# Shaping a minibinder against a DUF4174 protein

The starting design is a 63-residue minibinder whose two helices lie against a DUF4174 domain-containing protein from Caenispirillum.

Target: MEQSFTEPYEGKYRLIVLFGPDEHDPRLTRQIDLLMAEEQALRERDVYIFIVGGPGAVKALGDGASGARLDPDSMRERFDVPADAFRIVIIGKDGTVKKTSDDPLAVSDIKALIDSMPMGAEEKRQRDGG

Starting design: MSEEKLAANIGWFLGFASYQLDAGIKAKKSGDKEIKKMAKEELKKYIKTLKKLEKFLEEEAKK

This is the structural model for those sequences.
Amino acid sequence: MEQSFTEPYEGKYRLIVLFGPDEHDPRLTRQIDLLMAEEQALRERDVYIFIVGGPGAVKALGDGASGARLDPDSMRERFDVPADAFRIVIIGKDGTVKKTSDDPLAVSDIKALIDSMPMGAEEKRQRDGG
Amino acid sequence: MSEEKLAANIGWFLGFASYQLDAGIKAKKSGDKEIKKMAKEELKKYIKTLKKLEKFLEEEAKK
Repeated sequence: MEQSFTEPYEGKYRLIVLFGPDEHDPRLTRQIDLLMAEEQALRERDVYIFIVGGPGAVKALGDGASGARLDPDSMRERFDVPADAFRIVIIGKDGTVKKTSDDPLAVSDIKALIDSMPMGAEEKRQRDGG
Repeated sequence: MSEEKLAANIGWFLGFASYQLDAGIKAKKSGDKEIKKMAKEELKKYIKTLKKLEKFLEEEAKK
């Protein structure tokens, strides 16, 4: 079921959606720390992040749009995520899921994934070629 | 930098800082001893994120 939450970002941003049973889950915390340690590389790749860290409101990072309009139960249902699970979902600029993992991903793997996509590879060539 | 791109970058840092602050406050109030131990570390991450934002803004102001 295609939903509107991705539409404002399509063609502009890649999305990372993080799920955890609560905001202190070790896997969620680890993934967030990894992303923040490499924030420049993610910002250069037009990455926005949504965090579904429990029953509370969805947190959106990026353009200031509030994740409070997004229902955490609906987000879990959309991506088939149990309430007690950690999960990371990577969505391309075309609005489609490119990767899902039940374990934290290294940012180098996330960068490689993005750079392997047609738009990502072209963007990288433009950054490198000036 | 475009105004839209500048706003997106600022929002990135503010979003992370807000998340880290909220996590630190909730950890401090938790009844779970292991979660309470996380509070200081989350608040340190919050401060570090604000320092990164400060550096980003200083660099942009020089342009």

The binder's first helix makes most of the contacts, setting W12, F13, F16 and Y19 against a surface that includes the target's I32, M36, R43, I49 and L61. The second helix reaches the target's H24, D33 and M36. All structures here are computed, so every effect on binding is a prediction, not a measurement.

## 1. K45F and K52N

What happens when two second-helix lysines give way to phenylalanine and asparagine? The design is predicted to bind far worse. F45 only grazes the target's D33, where lysine made a salt bridge, and N52 loses the hydrogen bond to the target's M36 backbone. Either loss could be responsible.

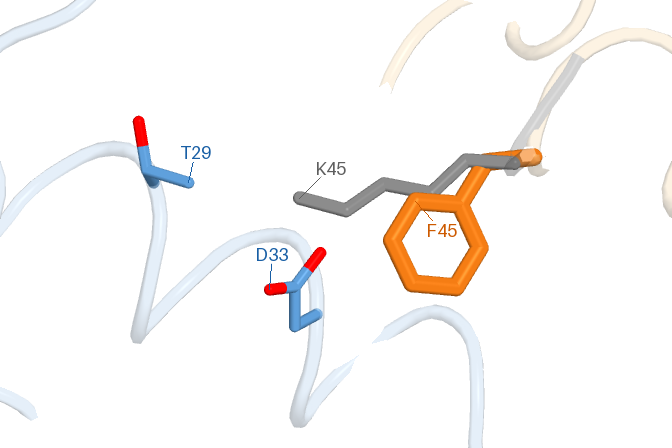
K45F beside the target's T29 and D33, with the old side chain gray, the new one orange and target residues blue. Throughout, dashed lines are the polar contacts of just the one model drawn; some don't hold up in repeat predictions, and the text doesn't count them.

## 2. A8F

Is there room for a ring on the first helix with A8F? Predicted binding improves, and the change is kept. Alanine touched only the target's Y48, whereas phenylalanine also reaches Y13, R43, D46, V47 and G62, probably filling space that a methyl group left empty. The binder's E4 also gains a salt bridge with the target's K12.

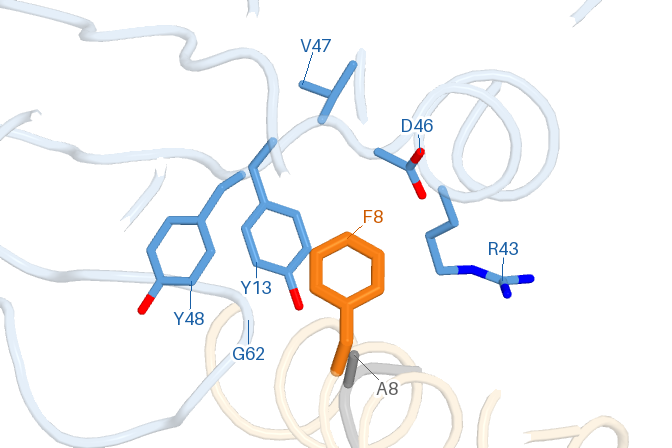
A8F with the target's Y13, R43, D46, V47, Y48 and G62.

## 3. F8T and W12D

Can small polar residues stand in for two aromatics? This design is predicted to bind far worse and has no reliable placement on the target. Both rings covered the surface around the target's R43, so lost packing is a plausible cause, though their shares cannot be separated.

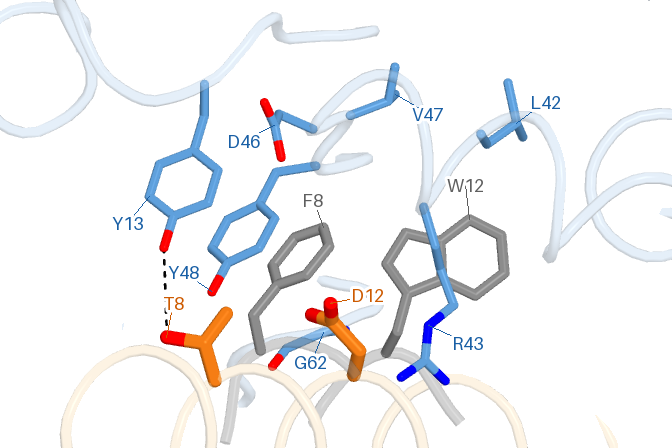
W12D and F8T with the target's Y13, L42, R43, D46, V47, Y48 and G62.

## 4. W12I

How does the smaller, still nonpolar isoleucine fare at position 12? It is predicted to bind better and is carried forward. Tryptophan lay against the target's E39, L42, R43 and I49 and hydrogen-bonded to the V47 backbone. Isoleucine touches R43, L61 and G62, while the binder's F16 gains the target's L35. Less bulk may let the helix settle more comfortably.

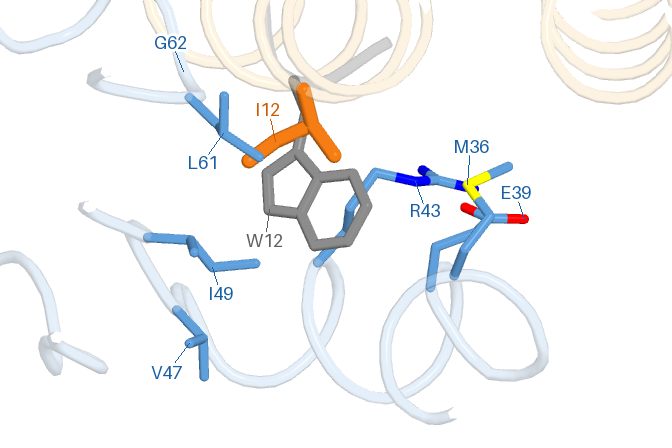
W12I with the target's M36, E39, R43, V47, I49, L61 and G62.

## 5. A61L

Does A61L, near the binder's C terminus, make a difference? Predicted binding is about the same, so alanine stays. Neither side chain makes steady contact with the target.

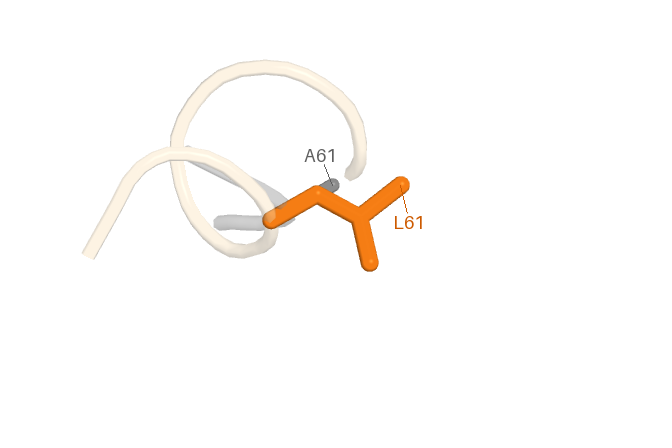
A61L, with no target residue close enough to draw.

## 6. F16Y

What does an added hydroxyl do in F16Y? The prediction hardly moves, and phenylalanine remains. Tyrosine keeps the target's I32, L35, M36 and L61, loses I49 and hydrogen-bonds to the M36 backbone. The new bond may just offset the cost of placing a polar group among nonpolar residues.

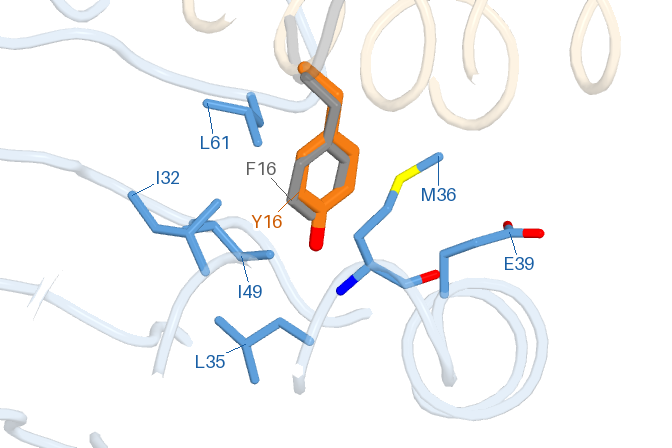
F16Y with the target's I32, L35, M36, E39, I49 and L61.

## 7. N9Q

Suppose N9Q lengthens an amide side chain by one carbon: what follows? The design is predicted to bind worse. Both residues rest against the target's R43 and hydrogen-bond to it, so the contacts do not explain the decline.

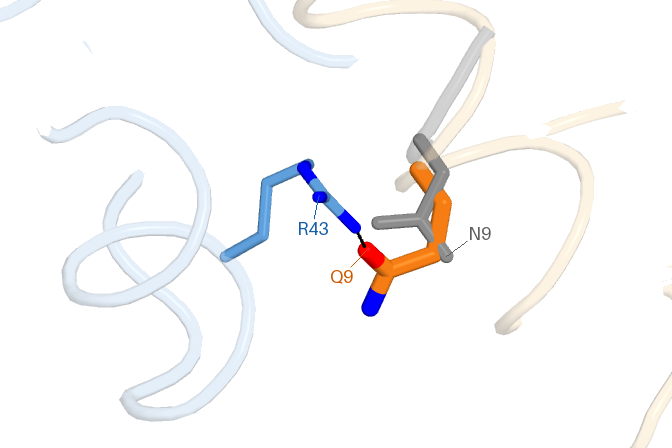
N9Q with the target's R43.

## 8. L21M and E42Y

What about one change on each helix, L21M and E42Y? Together they are predicted to bind better, and both join the best design so far. Position 21 has no steady target contact before or after. The binder's E42 sat near the like-charged D33 of the target, while tyrosine removes that charge and meets the target's H24 with packing and a hydrogen bond. That suggests a benefit from E42Y, but neither change is tested alone. Meanwhile, the binder's I12 shifts from the target's L61 and G62 to Y48.

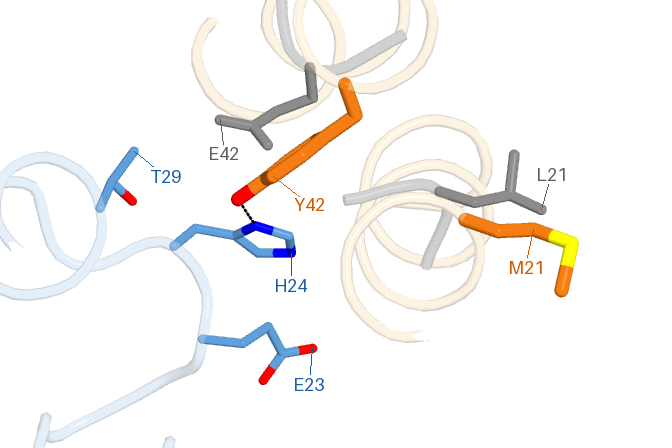
E42Y and L21M with the target's E23, H24 and T29.

## 9. I12P

How does the first helix respond to I12P? Predicted binding is far worse. Proline gives up the target's R43 and Y48 and only brushes L61 and G62, and the binder's K5 and F8 also lose contacts with R43. Lacking a backbone NH, proline may distort the helix.

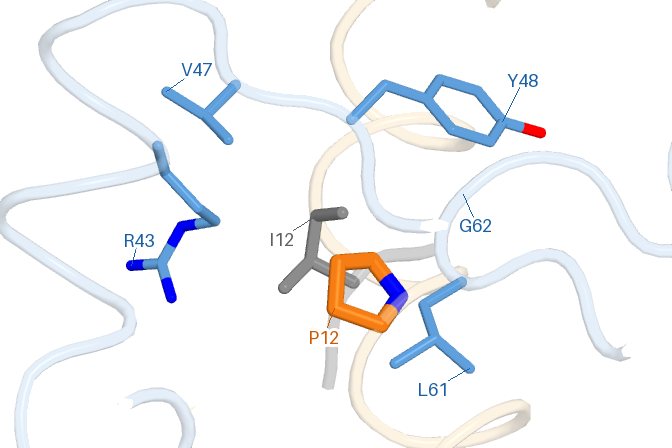
I12P with the target's R43, V47, Y48, L61 and G62.

## 10. F16Q

Can glutamine take over from the ring in F16Q? The result is predicted to bind far worse. Of the target's L35, M36, I49 and L61, only M36 stays in contact with this position, and the binder's M38 and Y42 lose the target's H24. A flexible amide probably covers this nonpolar patch poorly.

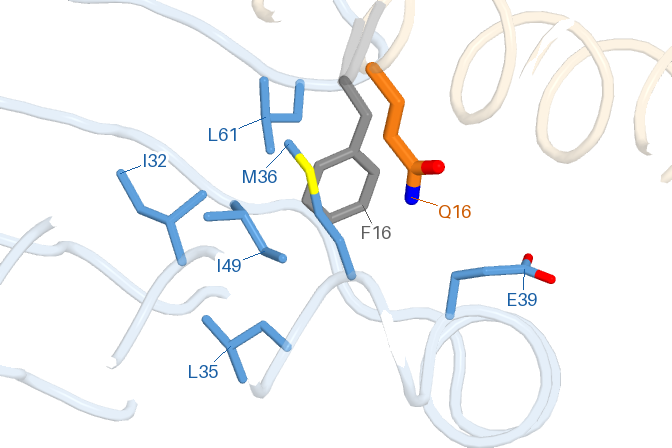
F16Q with the target's I32, L35, M36, E39, I49 and L61.

## 11. I12E

What does a negative charge bring in I12E? Binding is predicted to be far worse. Glutamate hydrogen-bonds to the target's I49 backbone but loses the packing on R43 and Y48, and the binder's K5, F8 and N9 each lose an interaction with R43. One hydrogen bond seems too little to repay partly burying a charge.

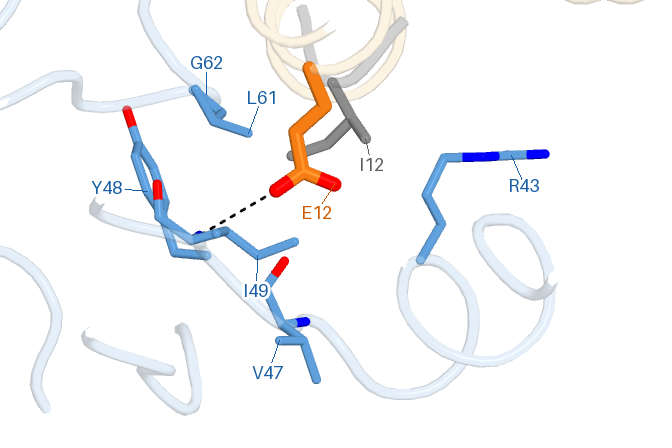
I12E with the target's R43, V47, Y48, I49, L61 and G62.

## 12. A23Y

Does a large ring suit the far end of the first helix in A23Y? This design is predicted to bind worse. Alanine scarcely reached the target's H24, whereas tyrosine lies against H24 and T29. However, the binder's M38 and Y42 lose their hold on H24, so the new ring may be displacing useful contacts.

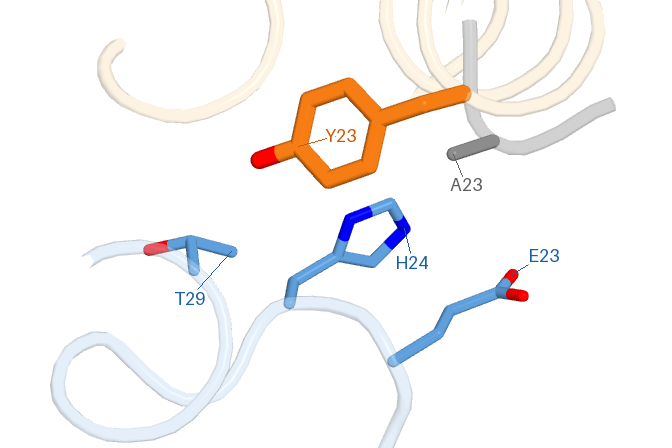
A23Y with the target's E23, H24 and T29.

## 13. F16Y and Y19M

What if F16Y comes paired with Y19M? The pair is predicted to bind far worse. Y16 keeps the target's M36 and L61 but loses L35 and I49, while M19 touches the same I32, I51 and K59 as tyrosine did. F16Y alone made little difference, which casts suspicion on Y19M or the combination, although that comparison used an earlier design.

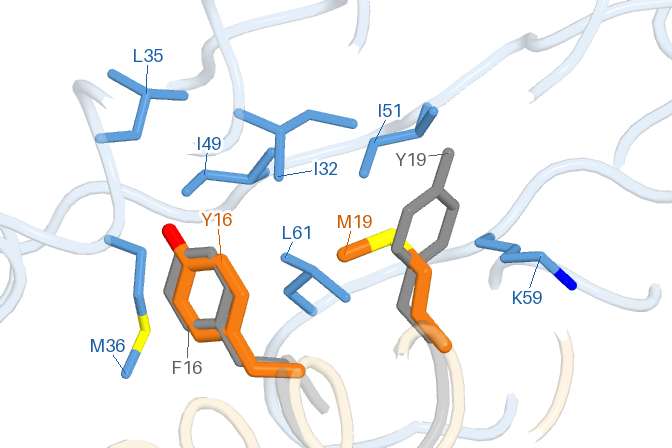
F16Y and Y19M with the target's I32, L35, M36, I49, I51, K59 and L61.

## 14. K5A and K52H

How does the design fare with a lysine replaced on each helix? It is predicted to bind far worse. A5 loses a salt bridge to the target's D46 and a hydrogen bond to the R43 backbone. H52 just skims the target's M36, losing a salt bridge to E39 and hydrogen bonds to the M36 and A37 backbone. Long, positive side chains appear to suit these acidic surroundings, but neither change is isolated.

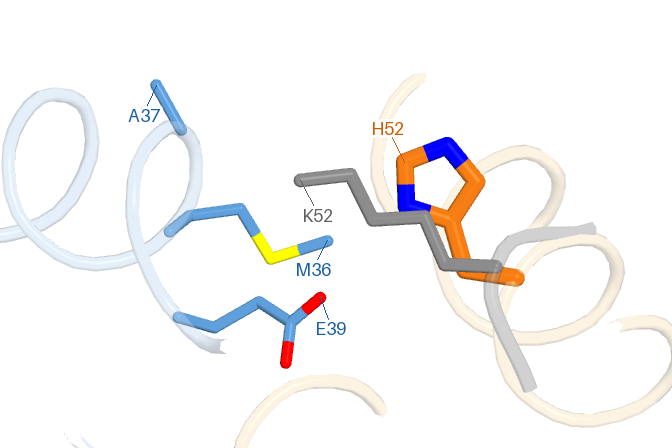
K52H with the target's M36, A37 and E39.

## 15. Q20I and I35H

What comes of making position 20 less polar and position 35 more so? Predicted binding is worse. I20 contacts the target's M36 more fully than glutamine did, and H35 still meets the target's H24. The binder's K45 and K52 lose packing on the target's D33 and M36, respectively, but the contacts offer no clear cause.

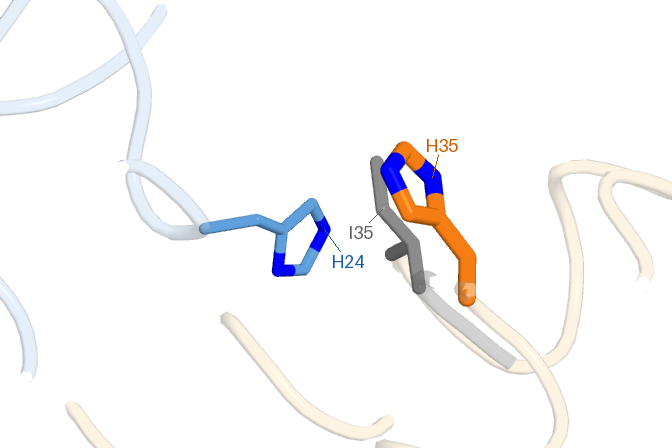
I35H with the target's H24.

## 16. I12V

Does removing a single carbon with I12V matter? The design is predicted to bind worse. Valine keeps the target's R43 but loses Y48, and the binder's Y42 loses its hydrogen bond to the target's H24. Valine may be just too short for the site.

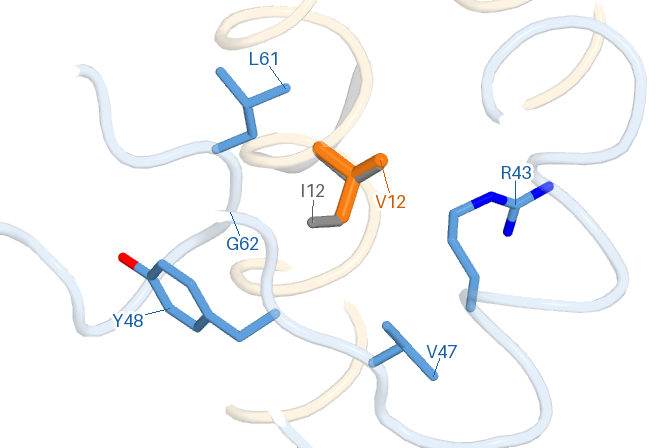
I12V with the target's R43, V47, Y48, L61 and G62.

## What this target wants

The best design overall is design 8, carrying A8F, W12I, L21M and E42Y. It is predicted to bind far better than the start, with a confidently modeled interface.

Final design: MSEEKLAFNIGIFLGFASYQMDAGIKAKKSGDKEIKKMAKEYLKKYIKTLKKLEKFLEEEAKK

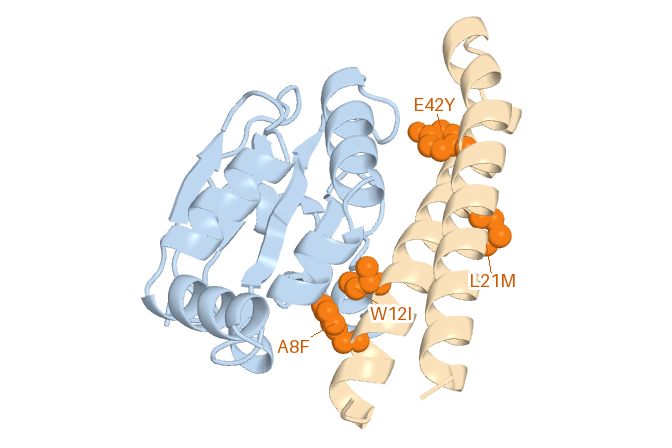
The final complex, with the target pale blue, the binder pale orange and side chains that differ from the start as orange spheres.

The predictions favor a nonpolar stripe along the binder's first helix: phenylalanine at 8 against the target's Y13 and Y48, isoleucine at 12 against R43 and Y48, and an aromatic ring at 16 over L35, M36, I49 and L61. Position 12 is particular, preferring isoleucine to tryptophan and valine, and strongly to proline and glutamate.

Around that stripe, they favor keeping the binder's N9 and a small residue at 23. Evidence from paired changes also supports tyrosines at 19 and 42, and lysines at 5, 45 and 52 facing the target's D46, D33 and E39. They argue against a flexible polar residue at 16, and against adding bulk that wins one contact while costing others around the target's H24.